Q: What is the target, and where does the binder sit?

A: It is a UPF0033 domain-containing protein from Actinomycetota, possibly just one domain of it. An antibody Fv is modelled against a largely helical patch. Every structure and binding effect described here comes from computation rather than experiment.

Q: Here is the target sequence: MTDAPTGREVAVEVDASGMSCPMPVIELAKAVEGVAVGQIVRLLATDPAAKVDVPVWCRMQRQELTGQVERDRVWHFEVRRAH

And the starting Fv: VH: EVQLVESGGGLVQPGGSLRLSCAASGFTFYATNINWVRQAPGKGLEWVGEIASLRFGYTTHYAESVKGRFTISRDDSKNSLYLQMNSLKTEDTAVYYCARHSLIPAELYDGDDGMDPWGQGTTVTVSS VL: DIVMTQTPLSLSVTPGQPASISCKSSQSVVFFNGINLLNWVLQKPGQSPQRLIYEASNRDSGVPDRFSGSGSGTDFTLKISRVEAEDVGVYYCMQDLGDPTFGQGTKLEIK

Structure prediction before any mutation:
């Protein structure tokens, strides 16, 4: 178990690095369907299109984008399943 | 040139069913989301539901007032949108519009957002 | 749901005079990229709705420049600089950040 500060927990991490649009969003959708409501999915993506596609997907699917950060040219999105 | 045409409205008794169609032309139908919006006589506009494009998995969303009774579907090969209405109630009496909802996807940029165009509407009357 | 509140609900204007309609949302309608997902829709008597303004301030094609939209976040305004007879109808604001919701409508009449 990792020791981390108290905060939100990620239930599933999906590595979509190297995938081209629309594949990162398709993988995100699968992962979100596979977690319980309230749980968080982390998506890793390298295609620059994901910076637009992931927020648009969240808006369309009424899911919550709770975090977005880039590290070492990899975008990290955190999405909470809202329903 | 860009057009949405609704059809299938009519008079139906409470508890009955009706299927509305919306025929699209003049735009890339498969790349857009489509909404159903209704307007009861003398009242304002009320969103009914939406079906997403293939890119977003054809998922549907419904207003609470119609959830479980109405089903939205689409056939991209026919540029057509459908609203199956079951267990109809008198409060479902309205003019029903379909309206294109454009979003900004990474590969398909259309340059606007919101509902445009709207169809001419089809009237549904639920009355005994 | 995001509640959209319009004021006034009815407006009677002498032709050639300005008109102003307020729309307030119960929460921010700003998308992640800073765009306000706020539309203004006009329904003229006996017609289907038509979009006037999208993204708070962009006039749709064919909309006269006497129409202007402004505001951000939760507070939005539609202005008509000189009301004309063809402007009669009901004006709705609408947000589509979440499930689309409409204001109650503002009926514009000629005095």
């Amino acid at each position: 178990m990792t020791d981390a500060p108290t905060g939100r927990e990620v239930a599933v991490e999906v590595d979509a690095s190297g995938m081209s649009c629309p594949m990162p969003v398709i993988e995100l959708a699968k992962a979100v369907e596979g977690v319980a409501v309230g749980q968080i999915v982390r998506l890793l993506a390298t295609d620059p299109a994901a910076k637009v596609d992931v927020p648009v997907w969240c808006r369309m699917q009424r899911q919550e984008l709770t975090g977005q950060v880039e590290r070492d040219r990899v975008w990290h999105f955190e999405v909470r399943r809202a329903h | 040139e860009v057009q949405l045409v609704e059809s299938g409205g009519g008079l139906v008794q409470p508890g009955g069913s009706l299927r509305l169609s919306c025929a699209a032309s003049g735009f890339t139908f498969y790349a857009t989301n489509i909404n159903w919006v209704r307007q009861a006589p003398g009242k304002g506009l009320e969103w009914v539901g939406e079906i997403a494009s293939l890119r977003f998995g054809y998922t549907t969303h419904y207003a609470e007032s119609v959830k479980g009774r109405f089903t939205i579907s689409r056939d991209d090969s026919k540029n057509s949108l459908y609203l199956q209405m079951n267990s109809l109630k008198t409060e479902d009496t309205a003019v029903y519009y379909c309206a294109r909802h454009s979003l900004i996807p990474a590969e398909l940029y259309d340059g606007d957002d919101g509902m445009d165009p709207w169809g001419q509407g089809t009237t549904v009357t639920v009355s005994s | 749901d995001i509640v959209m509140t319009q004021t006034p609900l009815s407006l009677s204007v002498t032709p050639g005079q300005p008109a102003s309609i307020s729309c307030k949302s119960s929460q921010s309608v700003v998308f992640f990229n800073g765009i306000n997902l706020l539309n203004w829709v006009l329904q003229k008597p006996g017609q289907s709705p038509q979009r006037l303004i999208y993204e708070a301030s962009n006039r749709d094609s064919g909309v006269p420049d006497r129409f202007s939209g402004s505001g951000s976040g939760t507070d939005f305004t539609l202005k008509i600089s000189r009301v004309e007879a063809e402007d009669v109808g009901v004006y709705y604001c609408m947000q589509d950040l979440g499930d689309p919701t409409f204001g109650q409508g503002t009926k514009l009449e000629i005095k």

How do they meet?

A: Binder residues carry HC or LC for heavy or light chain, numbered sequentially along each; unprefixed residues are the target's. HC Phe56 and HC Leu103 cover hydrophobic Val56 and Met60, while salt bridges engage Asp53, Arg59 and Arg62. Each variant is built on and compared with the incumbent, the best design so far.

Q: What does HC Glu107Ser/LC Phe32Val/LC Gly98Gln do?

A: HC Glu107 has no stable contact, LC Phe32 rests on Pro55, and LC Gly98 grazes Arg62. Predicted affinity is essentially unchanged, so the start remains the incumbent. Valine still reaches Pro55, suggesting that contact needs no ring.

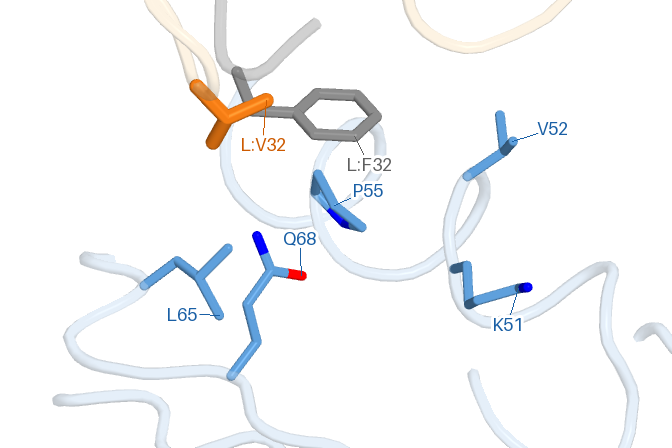
LC Phe32Val near Pro55 and Leu65, with the old side chain gray, the new one orange and target residues blue. Here and below, any dashes link polar atoms that lie close in one sampled model; the text counts only contacts that most of the models share.

Q: And HC Ile104Tyr/LC Gly98Glu?

A: HC Ile104 only brushes Val52 and Val56, as LC Gly98 does Arg62. The variant ranks about level. Tyrosine packs against those valines and glutamate makes a backbone hydrogen bond to Arg59, without evident benefit.

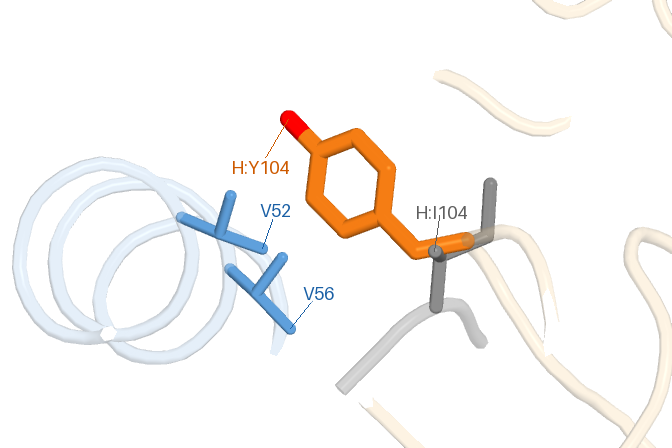
HC Ile104Tyr beside Val52 and Val56.

Q: What about HC Glu50Arg/LC Asp99Ser?

A: The original acids form salt bridges with Arg62. This ranks worse. No reliable pose emerges, but replacing an arginine's acidic partners with a positive and a neutral side chain plausibly spoils the charge match.

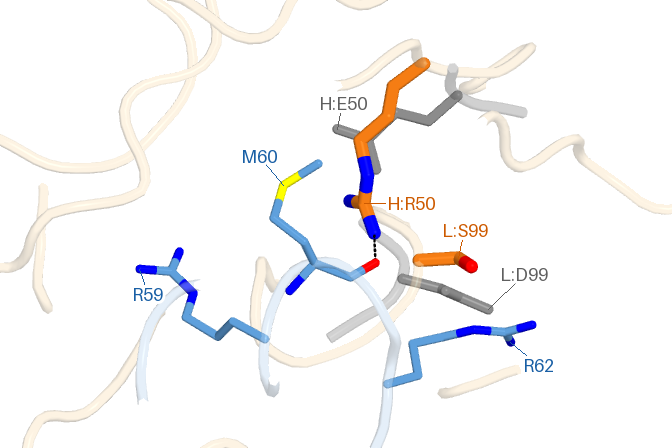
HC Glu50Arg/LC Asp99Ser with Arg59, Met60 and Arg62.

Q: How does LC Phe32Tyr/LC Leu97Thr fare?

A: LC Phe32 lies against Pro55, and LC Leu97 skims Arg59. The ranking hardly moves. Tyrosine extends to Leu65 and Gln68, but covering more of this edge seems to add little.

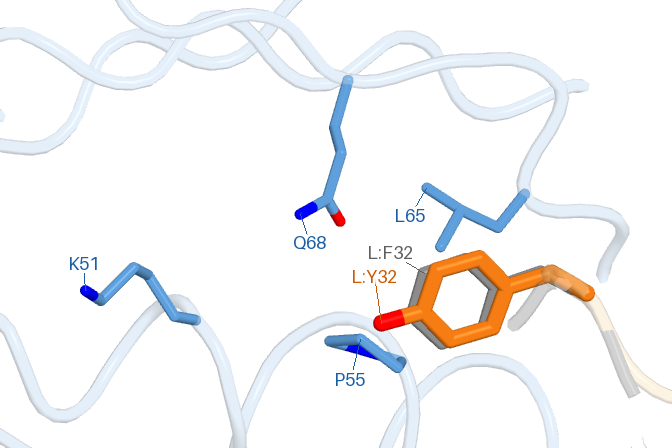
LC Phe32Tyr near Pro55, Leu65 and Gln68, with the old binder overlaid on the new pose.

Q: And LC Phe31Ile/LC Phe32Arg?

A: The rings touch Pro55, and LC Phe31 also meets Arg59. Predicted affinity holds steady. Isoleucine makes no lasting contact, while arginine pairs with Asp3 and touches Leu65, so gains may offset losses.

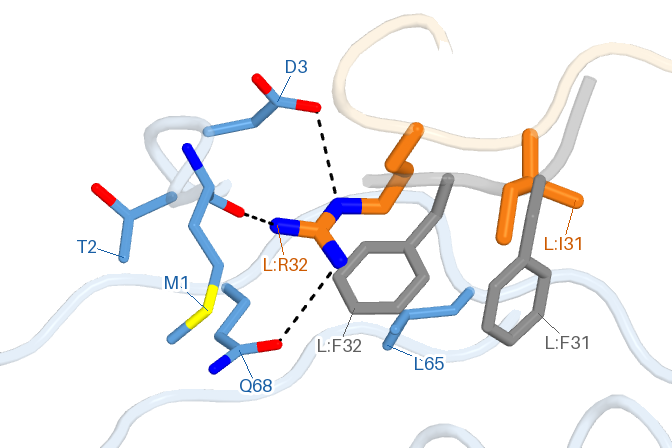
LC Phe31Ile/LC Phe32Arg with Asp3 and Leu65, the old binder superimposed on the new pose.

Q: What happens with HC His101Trp/LC Gly98Ser?

A: HC His101 has no persistent contact, and LC Gly98 grazes Arg62. Predicted affinity rises, making this the incumbent. Serine forms a backbone hydrogen bond to Arg59, which gains a salt bridge with HC Glu50 while losing HC Asp113 and LC Leu37. HC Arg55 also reaches Pro22. Tryptophan makes no steady contact but might reshape the loops around Arg59. Neither mutation earns sole credit, especially as glutamate at LC 98 makes a similar bond without a gain.

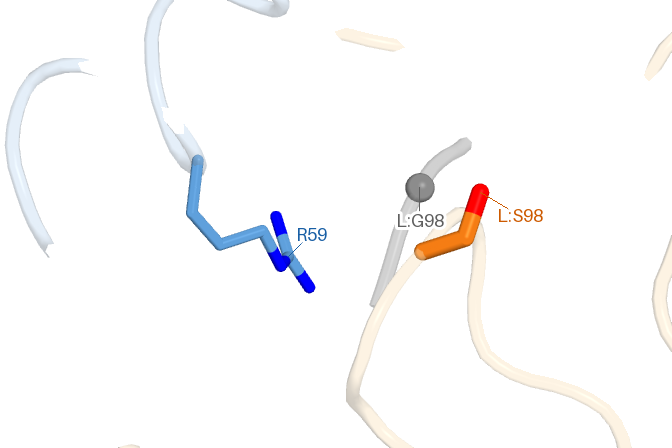
LC Gly98Ser beside Arg59.

Q: What about HC Phe56Val/LC Asp99Glu?

A: HC Phe56 covers Val56, Trp57 and Met60, with a backbone hydrogen bond to Gln61; LC Asp99 pairs with Arg62. The variant is predicted to impair binding. Valine keeps the hydrophobic partners but loses the bond, and glutamate scarcely reaches Arg62. Preserving charge apparently does not preserve salt-bridge geometry.

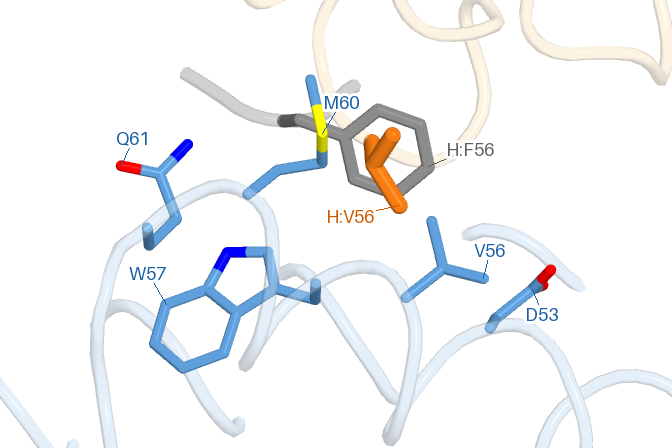
HC Phe56Val with Val56, Trp57, Met60 and Gln61.

Q: And HC Arg55Tyr/LC Pro100Gly?

A: HC Arg55 touches Pro22 and forms a salt bridge with Asp53; LC Pro100 brushes Arg59. Predicted affinity falls sharply. Tyrosine retains only Pro22, and LC Ser98 loses its bond to Arg59. The missing charge pair probably matters, and glycine may also loosen the light-chain loop.

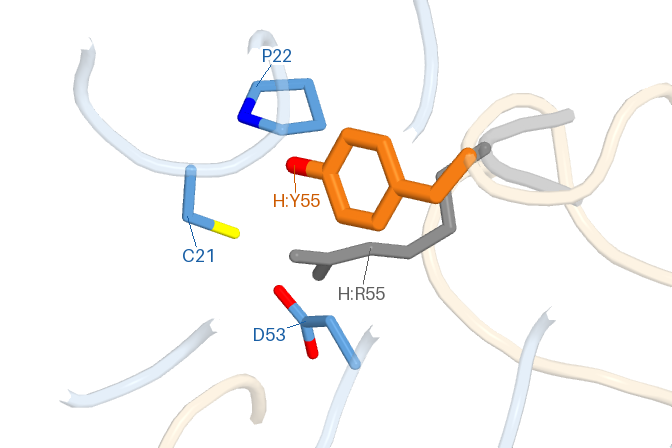
HC Arg55Tyr near Cys21, Pro22 and Asp53.

Q: How does HC Asn33Met/HC Phe56Met/HC Leu103Ile compare?

A: All the original residues touch Met60, with HC Phe56 and HC Leu103 also covering Val56. It ranks worse. The methionines keep Met60, but isoleucine loses it, suggesting that shape matters here as well as hydrophobicity.

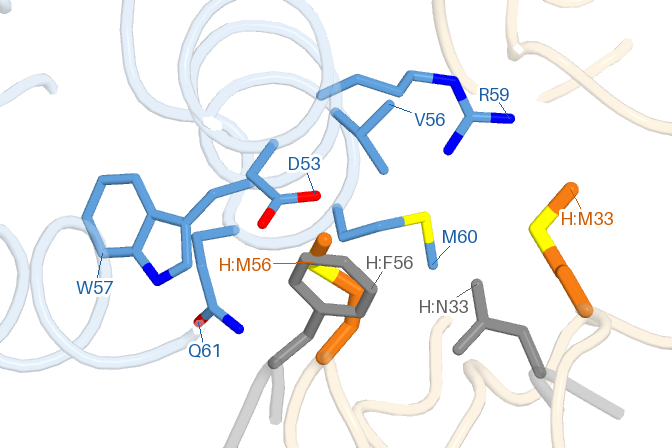
HC Asn33Met/HC Phe56Met with Val56, Trp57 and Met60.

Q: And HC Ala106Val/HC Glu107Ser?

A: Neither original residue, in the third heavy-chain binding loop, steadily contacts the target. Predicted binding stays about the same. The replacements make no stable contact either, which probably explains the tolerance.

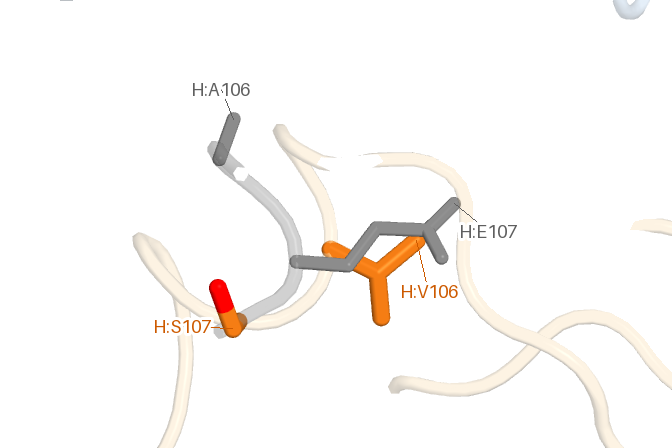
HC Ala106Val/HC Glu107Ser, with the old binder overlaid on the new pose and no target residue near enough to draw.

Q: What does HC Thr59Leu/LC Phe32Met do?

A: HC Thr59 packs against and hydrogen-bonds to Gln61; LC Phe32 meets Pro55. Predicted affinity falls. Leucine keeps the packing but lacks a hydroxyl for the bond, and HC Phe56 loses its Gln61 bond too. Methionine shifts to Leu65 and Gly67. Since LC 32 tolerates other replacements, the lost polar contacts are the likelier cause.

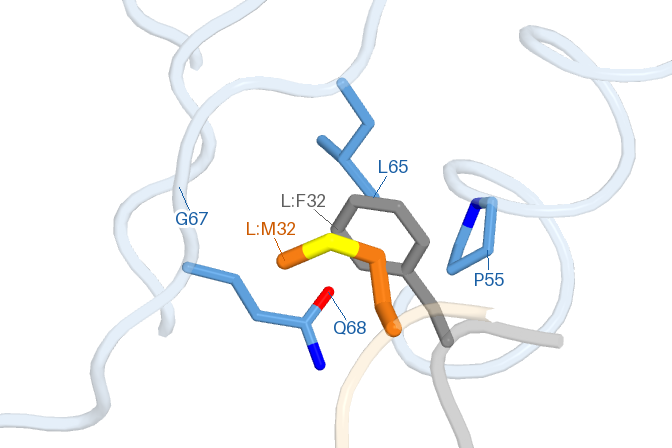
LC Phe32Met among Pro55, Leu65, Gly67 and Gln68.

Q: What about HC Trp101Phe/HC Asp110Asn/LC Asp96Asn?

A: The heavy-chain residues lack steady contacts; LC Asp96 holds Arg59 through a salt bridge and a backbone hydrogen bond. This is predicted to improve binding and becomes the incumbent. LC Asn96 keeps the backbone bond and replaces the bridge with a neutral hydrogen bond. HC Arg55 adds packing against Asp53, and LC Phe32 against Gln68. An amide may be cheaper to bury than an acid, but no mutation's contribution is isolated.

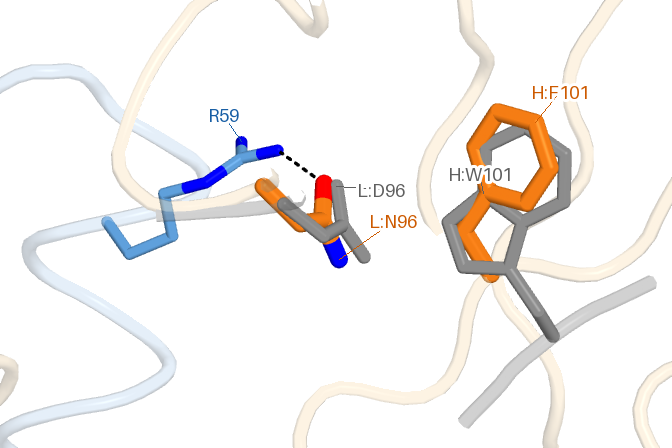
HC Trp101Phe/LC Asp96Asn with Arg59.

Q: And HC Phe56Ile/HC Tyr58Ile?

A: HC Phe56 sits on Val56, Trp57 and Met60, whereas HC Tyr58 has no stable contact. The pair ranks worse. HC Ile56 retains those partners and the Gln61 bond, but neighbouring HC Arg55 loses its packing against Pro22 and Asp53. The aromatic rings may help position this loop.

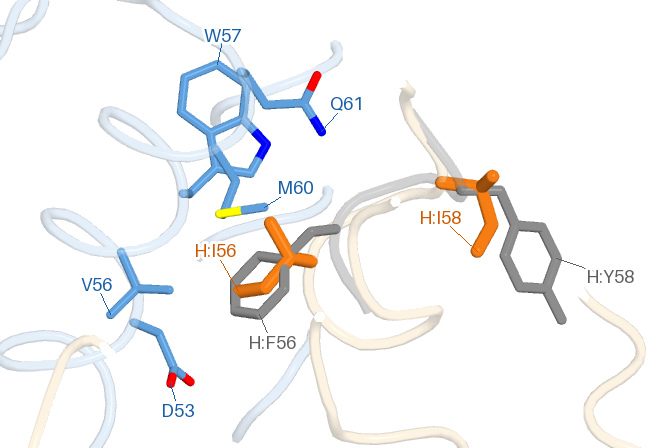
HC Phe56Ile/HC Tyr58Ile with Val56, Trp57 and Met60.

Q: How does HC Asn33Phe/LC Leu97Phe/LC Asp99Arg fare?

A: HC Asn33 touches Met60, LC Leu97 has a backbone bond to Arg59, and LC Asp99 pairs with Arg62. Predicted affinity falls. The phenylalanines preserve their positions' contacts, with HC Phe33 adding Val56. However, LC Arg99 puts positive charge beside Arg62, which also loses its bridge to HC Glu50. Repulsion is a likely cause.

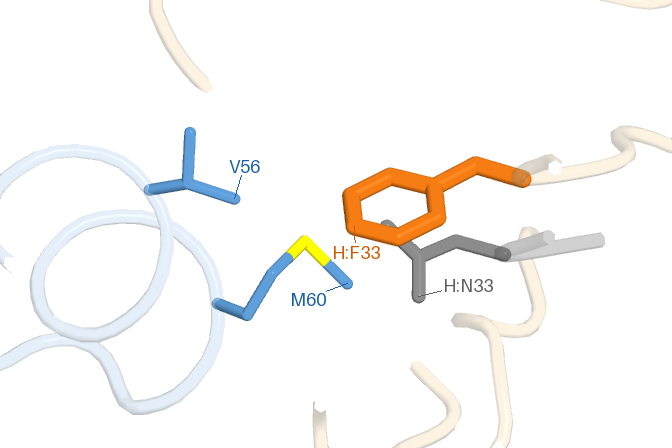
HC Asn33Phe beside Val56 and Met60.

Q: And HC Leu103Asp/LC Asp99Asn?

A: HC Leu103 lies across Val56, Arg59 and Met60; LC Asp99 bridges to Arg62. The change is predicted to impair binding. Aspartate gains a salt bridge with Arg59 but gives up Val56 and Met60, while asparagine only hydrogen-bonds to Arg62. LC Leu97 and LC Ser98 lose their backbone bonds to Arg59. The new charge pair apparently cannot repay these losses.

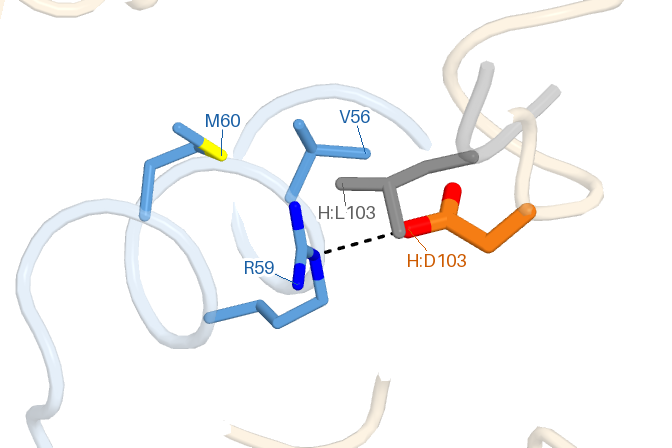
HC Leu103Asp with Val56, Arg59 and Met60.

Q: What happens with HC Glu50Tyr/LC Phe31Tyr/LC Pro100Met?

A: HC Glu50 bridges Arg59 and Arg62, LC Phe31 covers Pro55, Val56 and Arg59, and LC Pro100 skims Arg59. This ranks far worse. The pose is too uncertain to assign contacts, though losing the acid or the loop-stiffening proline could be responsible.

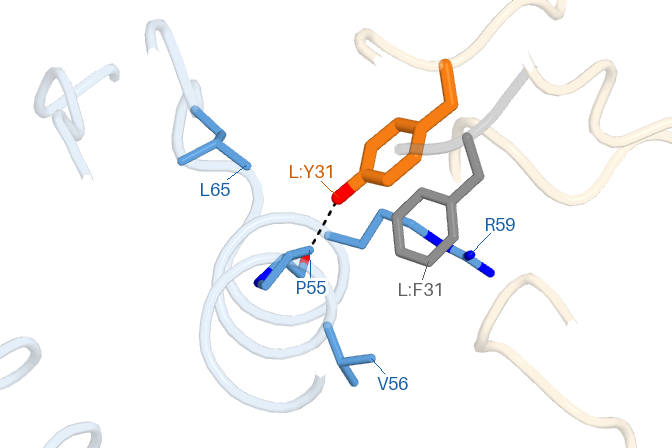
LC Phe31Tyr with Pro55, Val56 and Arg59.

Q: What about HC Arg55His/HC Phe56Ser/HC Leu103Met?

A: HC Arg55 pairs with Asp53, while HC Phe56 and HC Leu103 share Val56 and Met60. Predicted affinity falls. Histidine loses Asp53, serine loses Val56 and methionine loses Met60, so poorer charge pairing and thinner packing probably both contribute.

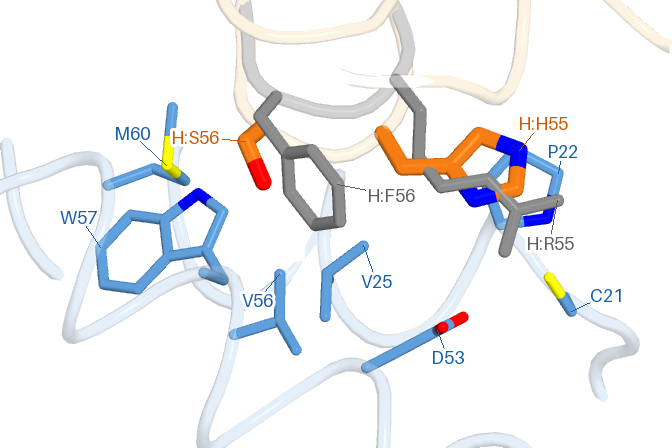
HC Arg55His/HC Phe56Ser with Pro22, Asp53, Val56 and Trp57.

Q: Which design is best overall?

A: The one carrying HC His101Phe/HC Asp110Asn/LC Asp96Asn/LC Gly98Ser relative to the start. It ranks far better than the start, and its predicted interface is moderately confident.

Its sequence is: VH: EVQLVESGGGLVQPGGSLRLSCAASGFTFYATNINWVRQAPGKGLEWVGEIASLRFGYTTHYAESVKGRFTISRDDSKNSLYLQMNSLKTEDTAVYYCARFSLIPAELYNGDDGMDPWGQGTTVTVSS VL: DIVMTQTPLSLSVTPGQPASISCKSSQSVVFFNGINLLNWVLQKPGQSPQRLIYEASNRDSGVPDRFSGSGSGTDFTLKISRVEAEDVGVYYCMQNLSDPTFGQGTKLEIK

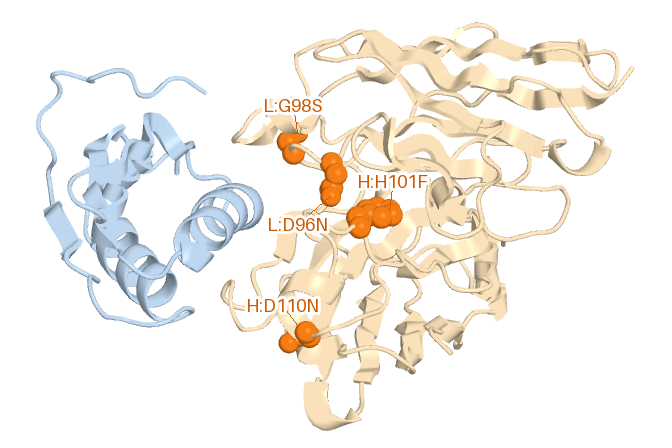
The final complex, with the target pale blue, the binder pale orange and side chains differing from the start as orange spheres.

Q: What does this target want from a binder?

A: The predictions favor a hydrophobic centre ringed by matched polar partners, though the mutations come in groups, so individual roles are inferred. Phenylalanine at HC 56 and leucine at HC 103 suit the Val56, Trp57 and Met60 patch. Around it, they favor HC Arg55 for Asp53, HC Thr59 for Gln61, and the acids HC Glu50 and LC Asp99 for Arg62. Arg59 appears well served by HC Glu50, neutral LC Asn96 and backbone bonds along LC 96 to 98.

LC 32, HC 106 and HC 107 tolerate change. Variants rank worse when they put positive charge near Arg62, remove the salt bridges to Asp53 or Arg62, replace LC Pro100, or swap the central hydrophobic residues, even for other hydrophobic ones.